Fitting a minibinder to the helical face of a DUF6285 protein

How does a small protein grip a surface that is both oily and charged? The target, a DUF6285 domain-containing protein from Azospirillaceae, mixes leucines with arginines and aspartates along its helices. A partner has to cover the hydrocarbon without stripping water from charges it cannot pair.

Target sequence: MTPELPDAGNLLETALNSLRTDLLPYLPDHARYTGLMVANALSIALRDLRAEPARAEMEAAMTRLIGRNDATTLCRAIQAGRFDAPDHDSALRLNLLLITKARLSINNPKALG

Starting binder, 90 residues: MKLDDLFKEKGFKSMSRPIYFKALLLVEAISNNNFGSPKVTVSFTDEKGRKVIVEFDKEKNKVRIILKNGDKEISVEMPYEEFKKELGLI

Every structure and outcome here is a computational prediction, with no assay behind it. Each candidate is built from the working design, the best so far, and compared with it. Mutated residues always belong to the binder, and the residues they touch belong to the target.

1. Q: In the binder's second helix, Tyr20 lies against the target's Arg93 and Leu96, and Phe21 against Cys75 and Leu96. Near the C-terminus, Gly88's backbone hydrogen-bonds to Lys101. Is the Tyr20Trp, Phe21Glu, Gly88Ile candidate predicted to be a poorer binder? A: Yes, poorer, with no reliable placement on the target. Putting a carboxylate on a hydrophobic patch is a plausible cost, though any of these mutations could contribute.

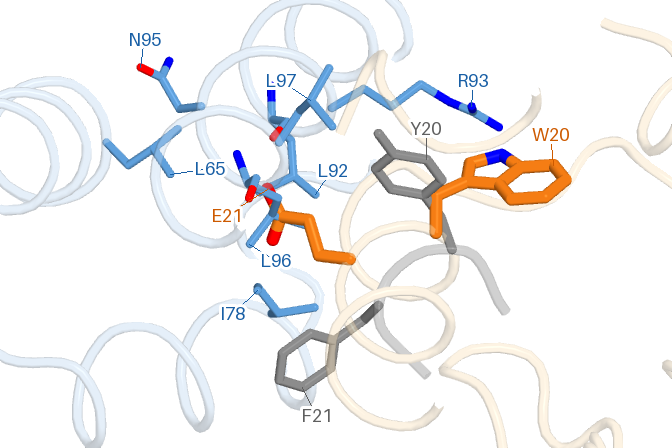
Phe21Glu and Tyr20Trp overlaid on the earlier pose near Arg93 and Leu96, with old side chains gray, new ones orange and target residues blue. Only one of the repeated predictions is pictured each time, with dashes for its possible hydrogen bonds; a bond that most other predictions lack is treated as absent in the text.

2. Q: Ser31, in helix 2, rests on Asn108, terminal Ile90 meets Leu112, and loop residue Glu47 has no lasting contact. Assume Ser31Lys, Glu47Ala and Ile90Lys are introduced. Is binding predicted to drop? A: Yes, it drops, and the binding mode becomes uncertain. Long, charged lysines may suit neither a small residue's niche nor a leucine neighbour.

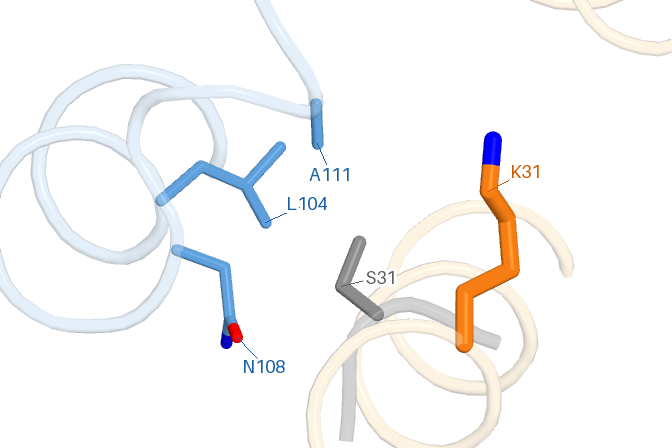
Ser31Lys overlaid on the earlier pose near the target's Leu104 and Asn108.

3. Q: Tyr20 covers Arg93 and Leu96, while Asn32, further along the helix, grazes Asn108. Do Tyr20Trp and Asn32Thr make a weaker binder in the model? A: Yes, weaker, with no dependable complex. Tryptophan may be too broad here, or β-branched threonine may unsettle the helix.

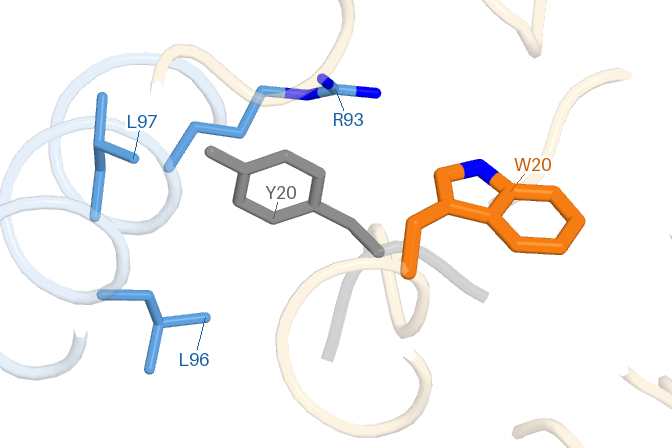
Tyr20Trp overlaid on the earlier pose near the target's Arg93, Leu96 and Leu97.

4. Q: Glu28, in helix 2, leans on Thr100 and forms a salt bridge with Arg103, and Asn32 skims Asn108. How does Glu28Gln with Asn32Leu stack up against the working design on predicted binding? A: Behind it, and its docking is unresolved. Glutamine keeps glutamate's shape without its charge, so the missing ion pair is a reasonable suspect.

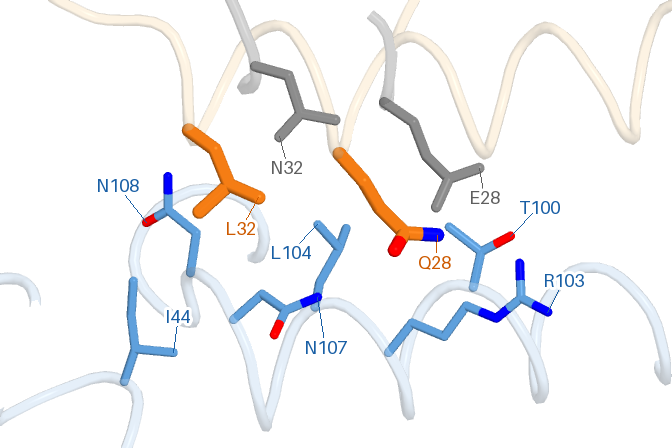
Glu28Gln and Asn32Leu near the target's Thr100, Arg103 and Asn108.

5. Q: In the binder's tail, Gly88 hydrogen-bonds to Lys101 and Leu89 sits against Leu97 and Thr100. Is the Gly88Glu, Leu89Thr candidate a poorer binder in prediction? A: Yes, poorer, with no clear docking position. A glutamate near lysine looks attractive, but glycine permits backbone angles that other residues resist. Threonine also brings a hydroxyl to a greasy spot.

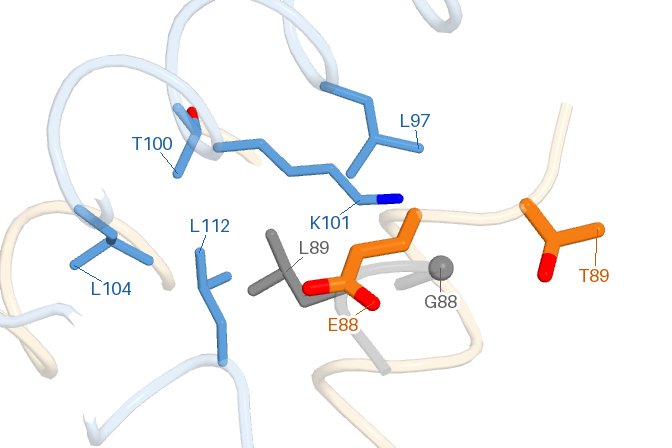
Leu89Thr and Gly88Glu overlaid on the earlier pose near the target's Leu97 and Lys101.

6. Q: Assume Gly88Leu and Ile90Trp replace the tail residues that meet Lys101 and Leu112. Is binding predicted to drop? A: Yes, it falls, and no convincing arrangement emerges. Both mutations add hydrophobic bulk, which the tail may have no room for.

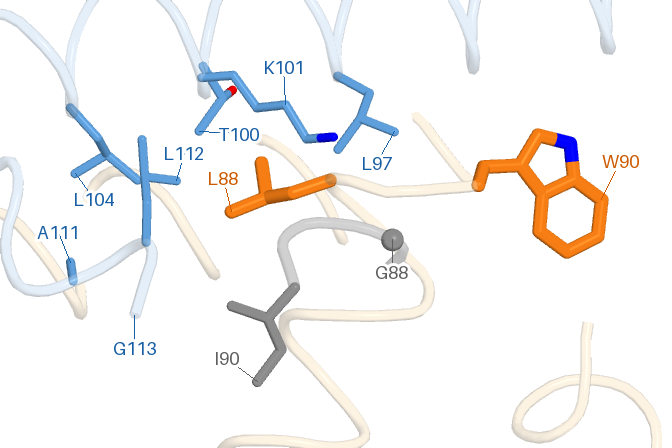
Gly88Leu and Ile90Trp overlaid on the earlier pose near the target's Lys101 and Leu112.

7. Q: Asp4, in helix 1, pairs with Arg93, as Glu28 does with Arg103. Do Asp4Pro and Glu28Tyr weaken computed binding? A: Yes, they weaken it and leave the placement in doubt. Each removes an arginine's acidic partner, and proline may also distort the first helix.

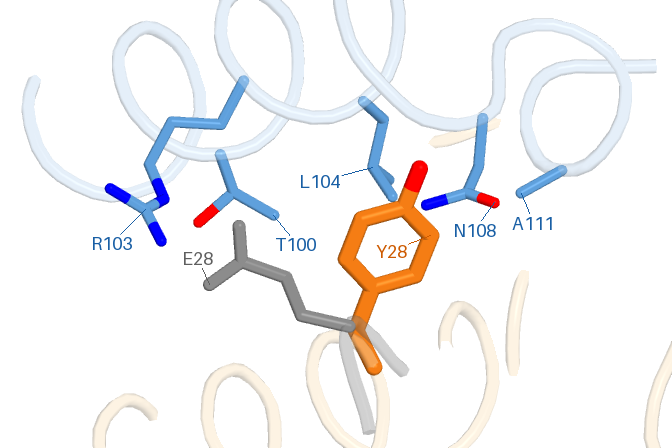
Glu28Tyr overlaid on the earlier pose near the target's Thr100 and Arg103.

8. Q: Loop residue Ser14 brushes Arg93, and Pro18, early in helix 2, holds no regular contact. How does Ser14Asp with Pro18Arg stack up on predicted binding? A: Far ahead, and it becomes the working design. Arg18 lies along Ile78, Gln79 and Gly81, hydrogen-bonds to Gln79's backbone and forms a salt bridge with Asp84. The binder's Arg17 also picks up His88. These contacts probably outweigh Asp14's proximity to like-charged Asp84 and the loss of a backbone hydrogen bond from the binder's Met15 to Arg93, though neither mutation is tested alone.

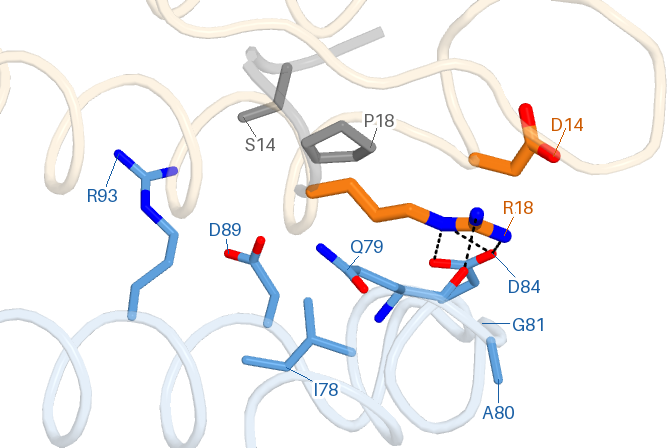
Pro18Arg and Ser14Asp near the target's Ile78, Gln79 and Asp84.

9. Q: Arg18 now pairs with Asp84, and Glu28 with Arg103. Is the Arg18Ser, Glu28Leu candidate expected to be a poorer binder? A: Yes, far poorer, without a trustworthy bound structure. Neither replacement can form a salt bridge, which likely loosens helix 2 at both ends.

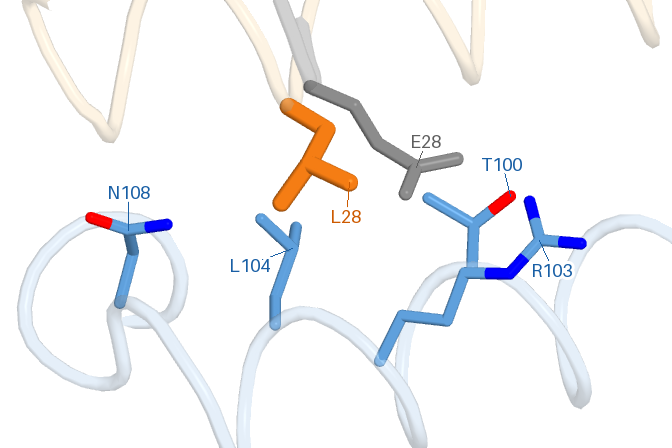
Glu28Leu overlaid on the earlier pose near the target's Thr100 and Arg103.

10. Q: Arg17, in helix 2, pairs with Asp89, touches His88 and Leu92, and hydrogen-bonds to the backbone of Phe83 and Asp84. Leu24 covers Leu96, Leu97 and Thr100, and Ser31 meets Asn108. Assume Arg17Trp, Leu24Ser and Ser31Thr are introduced. Is binding predicted to drop? A: Yes, steeply, and the complex is poorly defined. Among several possible causes, serine is too small and polar to cover the leucines.

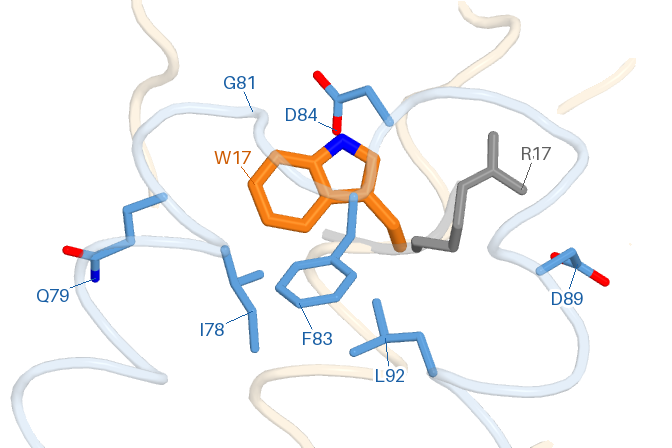
Arg17Trp overlaid on the earlier pose near the target's Phe83, Asp84 and Asp89.

11. Q: Arg17 has its polar network around Asp89, while Leu87, in helix 3, only grazes Leu97. Do Arg17Trp and Leu87Met make a weaker predicted binder? A: Yes, much weaker. Trp17 rests on Phe83 and Leu92 without arginine's polar bonds, and Met87 still grazes Leu97. That points to position 17, where a large ring may obstruct an acidic loop that it does little to satisfy.

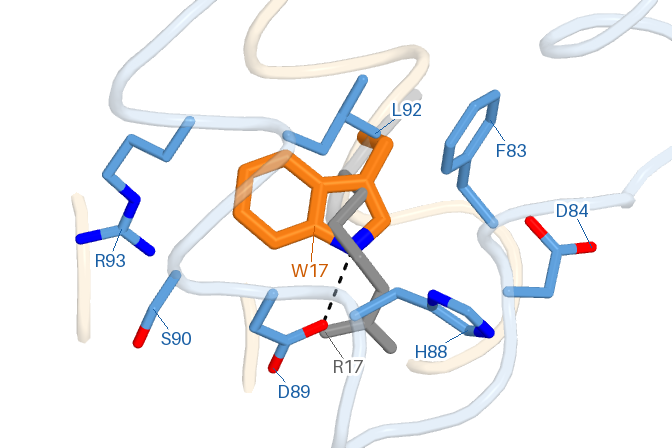
Arg17Trp near the target's Phe83, Asp89 and Leu92.

12. Q: Phe7, in helix 1, lies on Arg93, and Leu89 on Leu97 and Thr100. How does Phe7Met with Leu89Ala stack up in the prediction? A: Far behind, with no settled position. Losing the flat ring against arginine could matter, as could cutting position 89 back to a methyl group.

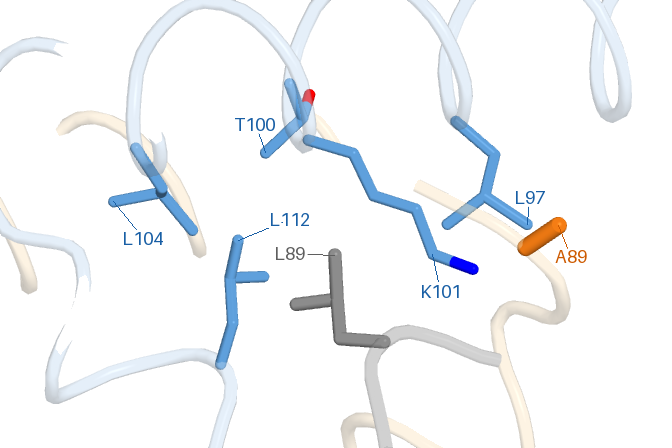
Leu89Ala overlaid on the earlier pose near the target's Leu97 and Thr100.

13. Q: Leu24 sits over Leu96, Leu97 and Thr100, and Ser31 beside Asn108. Is the Leu24Lys, Ser31Asp candidate modelled as a poorer binder? A: Yes, much poorer, and it cannot be placed reliably. Burying lysine's charge among leucines would be expensive, although the aspartate may share the blame.

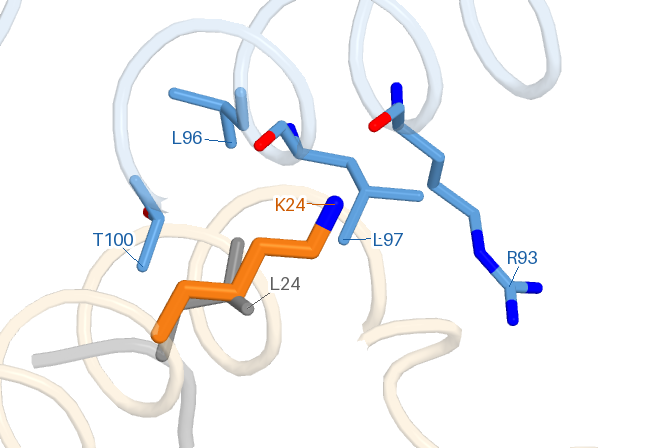
Leu24Lys overlaid on the earlier pose near the target's Leu96, Leu97 and Thr100.

14. Q: Assume Tyr20Leu replaces the ring on Arg93 and Leu96, and Gly88Phe the glycine bonded to Lys101. Is binding predicted to drop? A: Yes, sharply, with no credible docking. Leucine offers arginine no aromatic face, and phenylalanine may crowd the tail, as other replacements for Gly88 might.

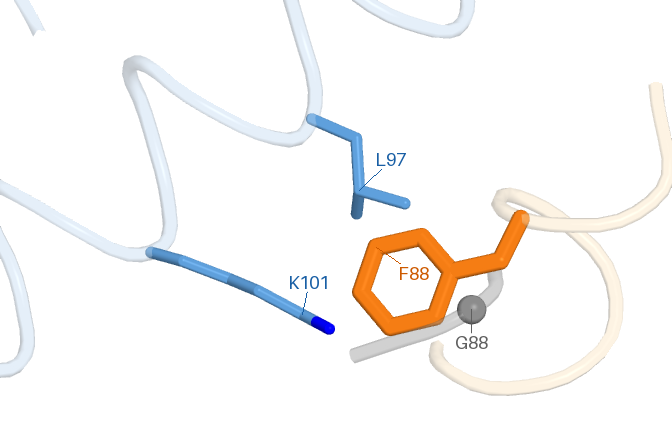
Gly88Phe overlaid on the earlier pose near the target's Leu97 and Lys101.

15. Q: Arg17 and Glu28 make salt bridges with Asp89 and Arg103, respectively. Do Arg17Tyr and Glu28Gly weaken predicted binding? A: Yes, greatly. Tyr17 keeps only the Leu92 contact, and Gly28 has no stable partner. The lost interactions probably add up, and glycine in mid-helix may cost stability too.

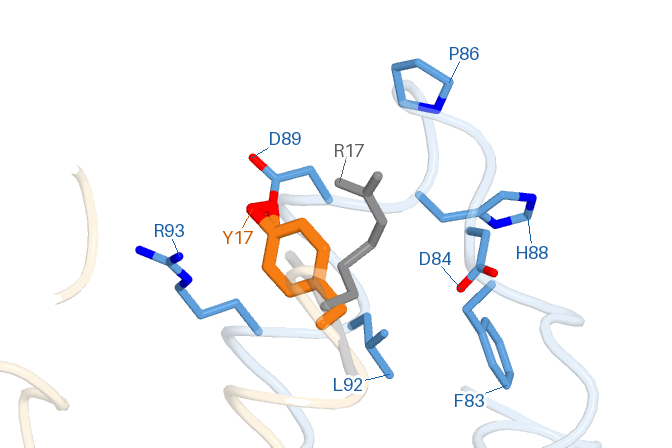
Arg17Tyr near the target's Asp84, Asp89 and Leu92.

16. Q: Asp4 pairs with Arg93, while Ile30 in helix 2 and Asn34 in the following loop make no persistent contact. How does the Asp4Glu, Ile30Val, Asn34Met candidate stack up on computed binding? A: Ahead, and all of its mutations carry forward. Met34 settles against Met37, while neither Glu4 nor Val30 holds a contact in this model. The added nonpolar packing may explain the gain, but it is not isolated.

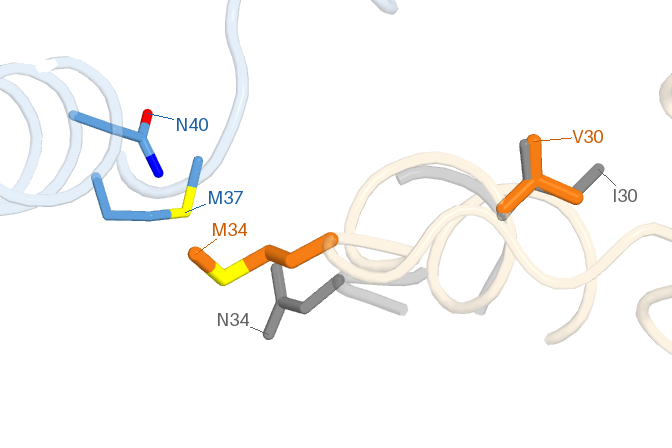
Asn34Met and Ile30Val near the target's Met37 and Asn40, with the old binder overlaid on the new pose.

17. Q: Arg17 binds Asp89 and its surroundings, and Leu89 in the tail meets Leu97 and Thr100. Is the Arg17Gly, Leu89Val candidate predicted to be a poorer binder? A: No, a better one, and it becomes the working design. Gly17 hydrogen-bonds to Asp89 through its backbone. The binder's Ser16 gains hydrogen bonds to Asp89 and Arg93, and its Glu28 gains one to Thr100. Val89 only lightly touches Leu97, Leu112 and nearby residues. Removing the side chain at 17 may let the start of the helix approach more closely, which tryptophan and tyrosine would not allow.

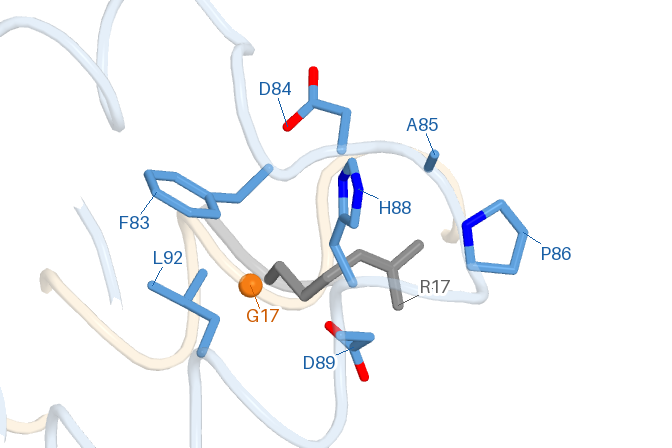
Arg17Gly near the target's Asp84, Asp89 and Leu92.

18. Q: Leu24 covers Leu96, Leu97 and Thr100, and Asn32 now has no regular partner. Assume Leu24Tyr and Asn32Gln are introduced. Is binding predicted to drop? A: Yes, a long way. Tyr24 touches the same residues and Gln32 reaches Asn107. However, the binder loses its Phe7 and Ser16 contacts with Arg93 and its Gly17 bond to Asp89, while the backbones of Gly17 and Arg18 now bond to Asp84. The larger ring may be levering the helix out of position.

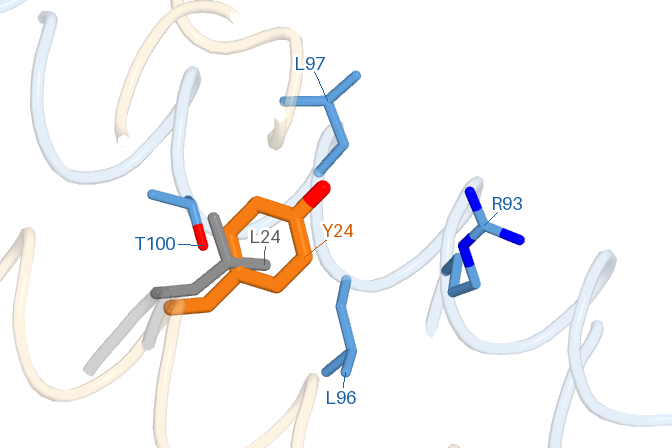
Leu24Tyr near the target's Leu96, Leu97 and Thr100.

Candidate 17 is the best overall, predicted to bind far better than the start through a confidently modelled interface. It carries Asp4Glu, Ser14Asp, Arg17Gly, Pro18Arg, Ile30Val, Asn34Met and Leu89Val.

Final sequence: MKLEDLFKEKGFKDMSGRIYFKALLLVEAVSNNMFGSPKVTVSFTDEKGRKVIVEFDKEKNKVRIILKNGDKEISVEMPYEEFKKELGVI

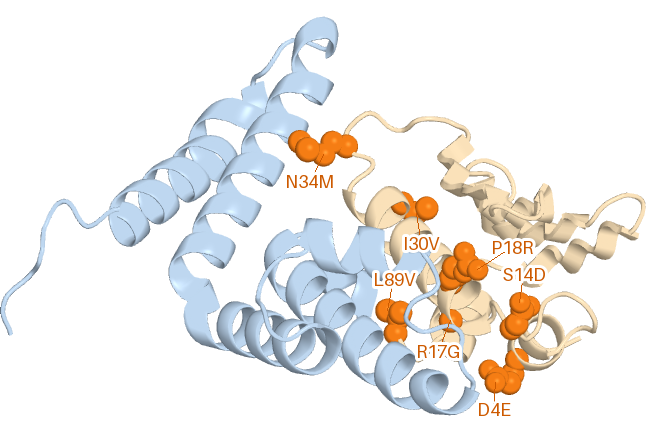
The final complex, with the target pale blue, the binder pale orange and side chains that differ from the start as orange spheres.

So what does this target want? Mutations always come in groups here, so each preference is an inference. The predictions favor a helix with a closely fitted nonpolar middle: binder Tyr20, Phe21 and Leu24 over the target's surface around Leu96. They favor complementary charges on either side, with binder Arg18 facing Asp84 and binder Glu28 facing Arg103. Binder Ser16 and a compact Gly17 supply hydrogen bonds to the target's Asp89.

At the edges, the final model has binder Glu4 and Phe7 on Arg93, a small Ser31 on Asn108, and a nonpolar Met34 on Met37. The binder's Lys84 bonds to the backbone of Ala111, and its tail uses a flexible Gly88 at Lys101 and a hydrophobic Ile90 at Leu112.

On the binder, the predictions argue against charges at 21 or 24, aromatic rings at 17 or 24, removing the acid at 28, and adding a side chain at 88.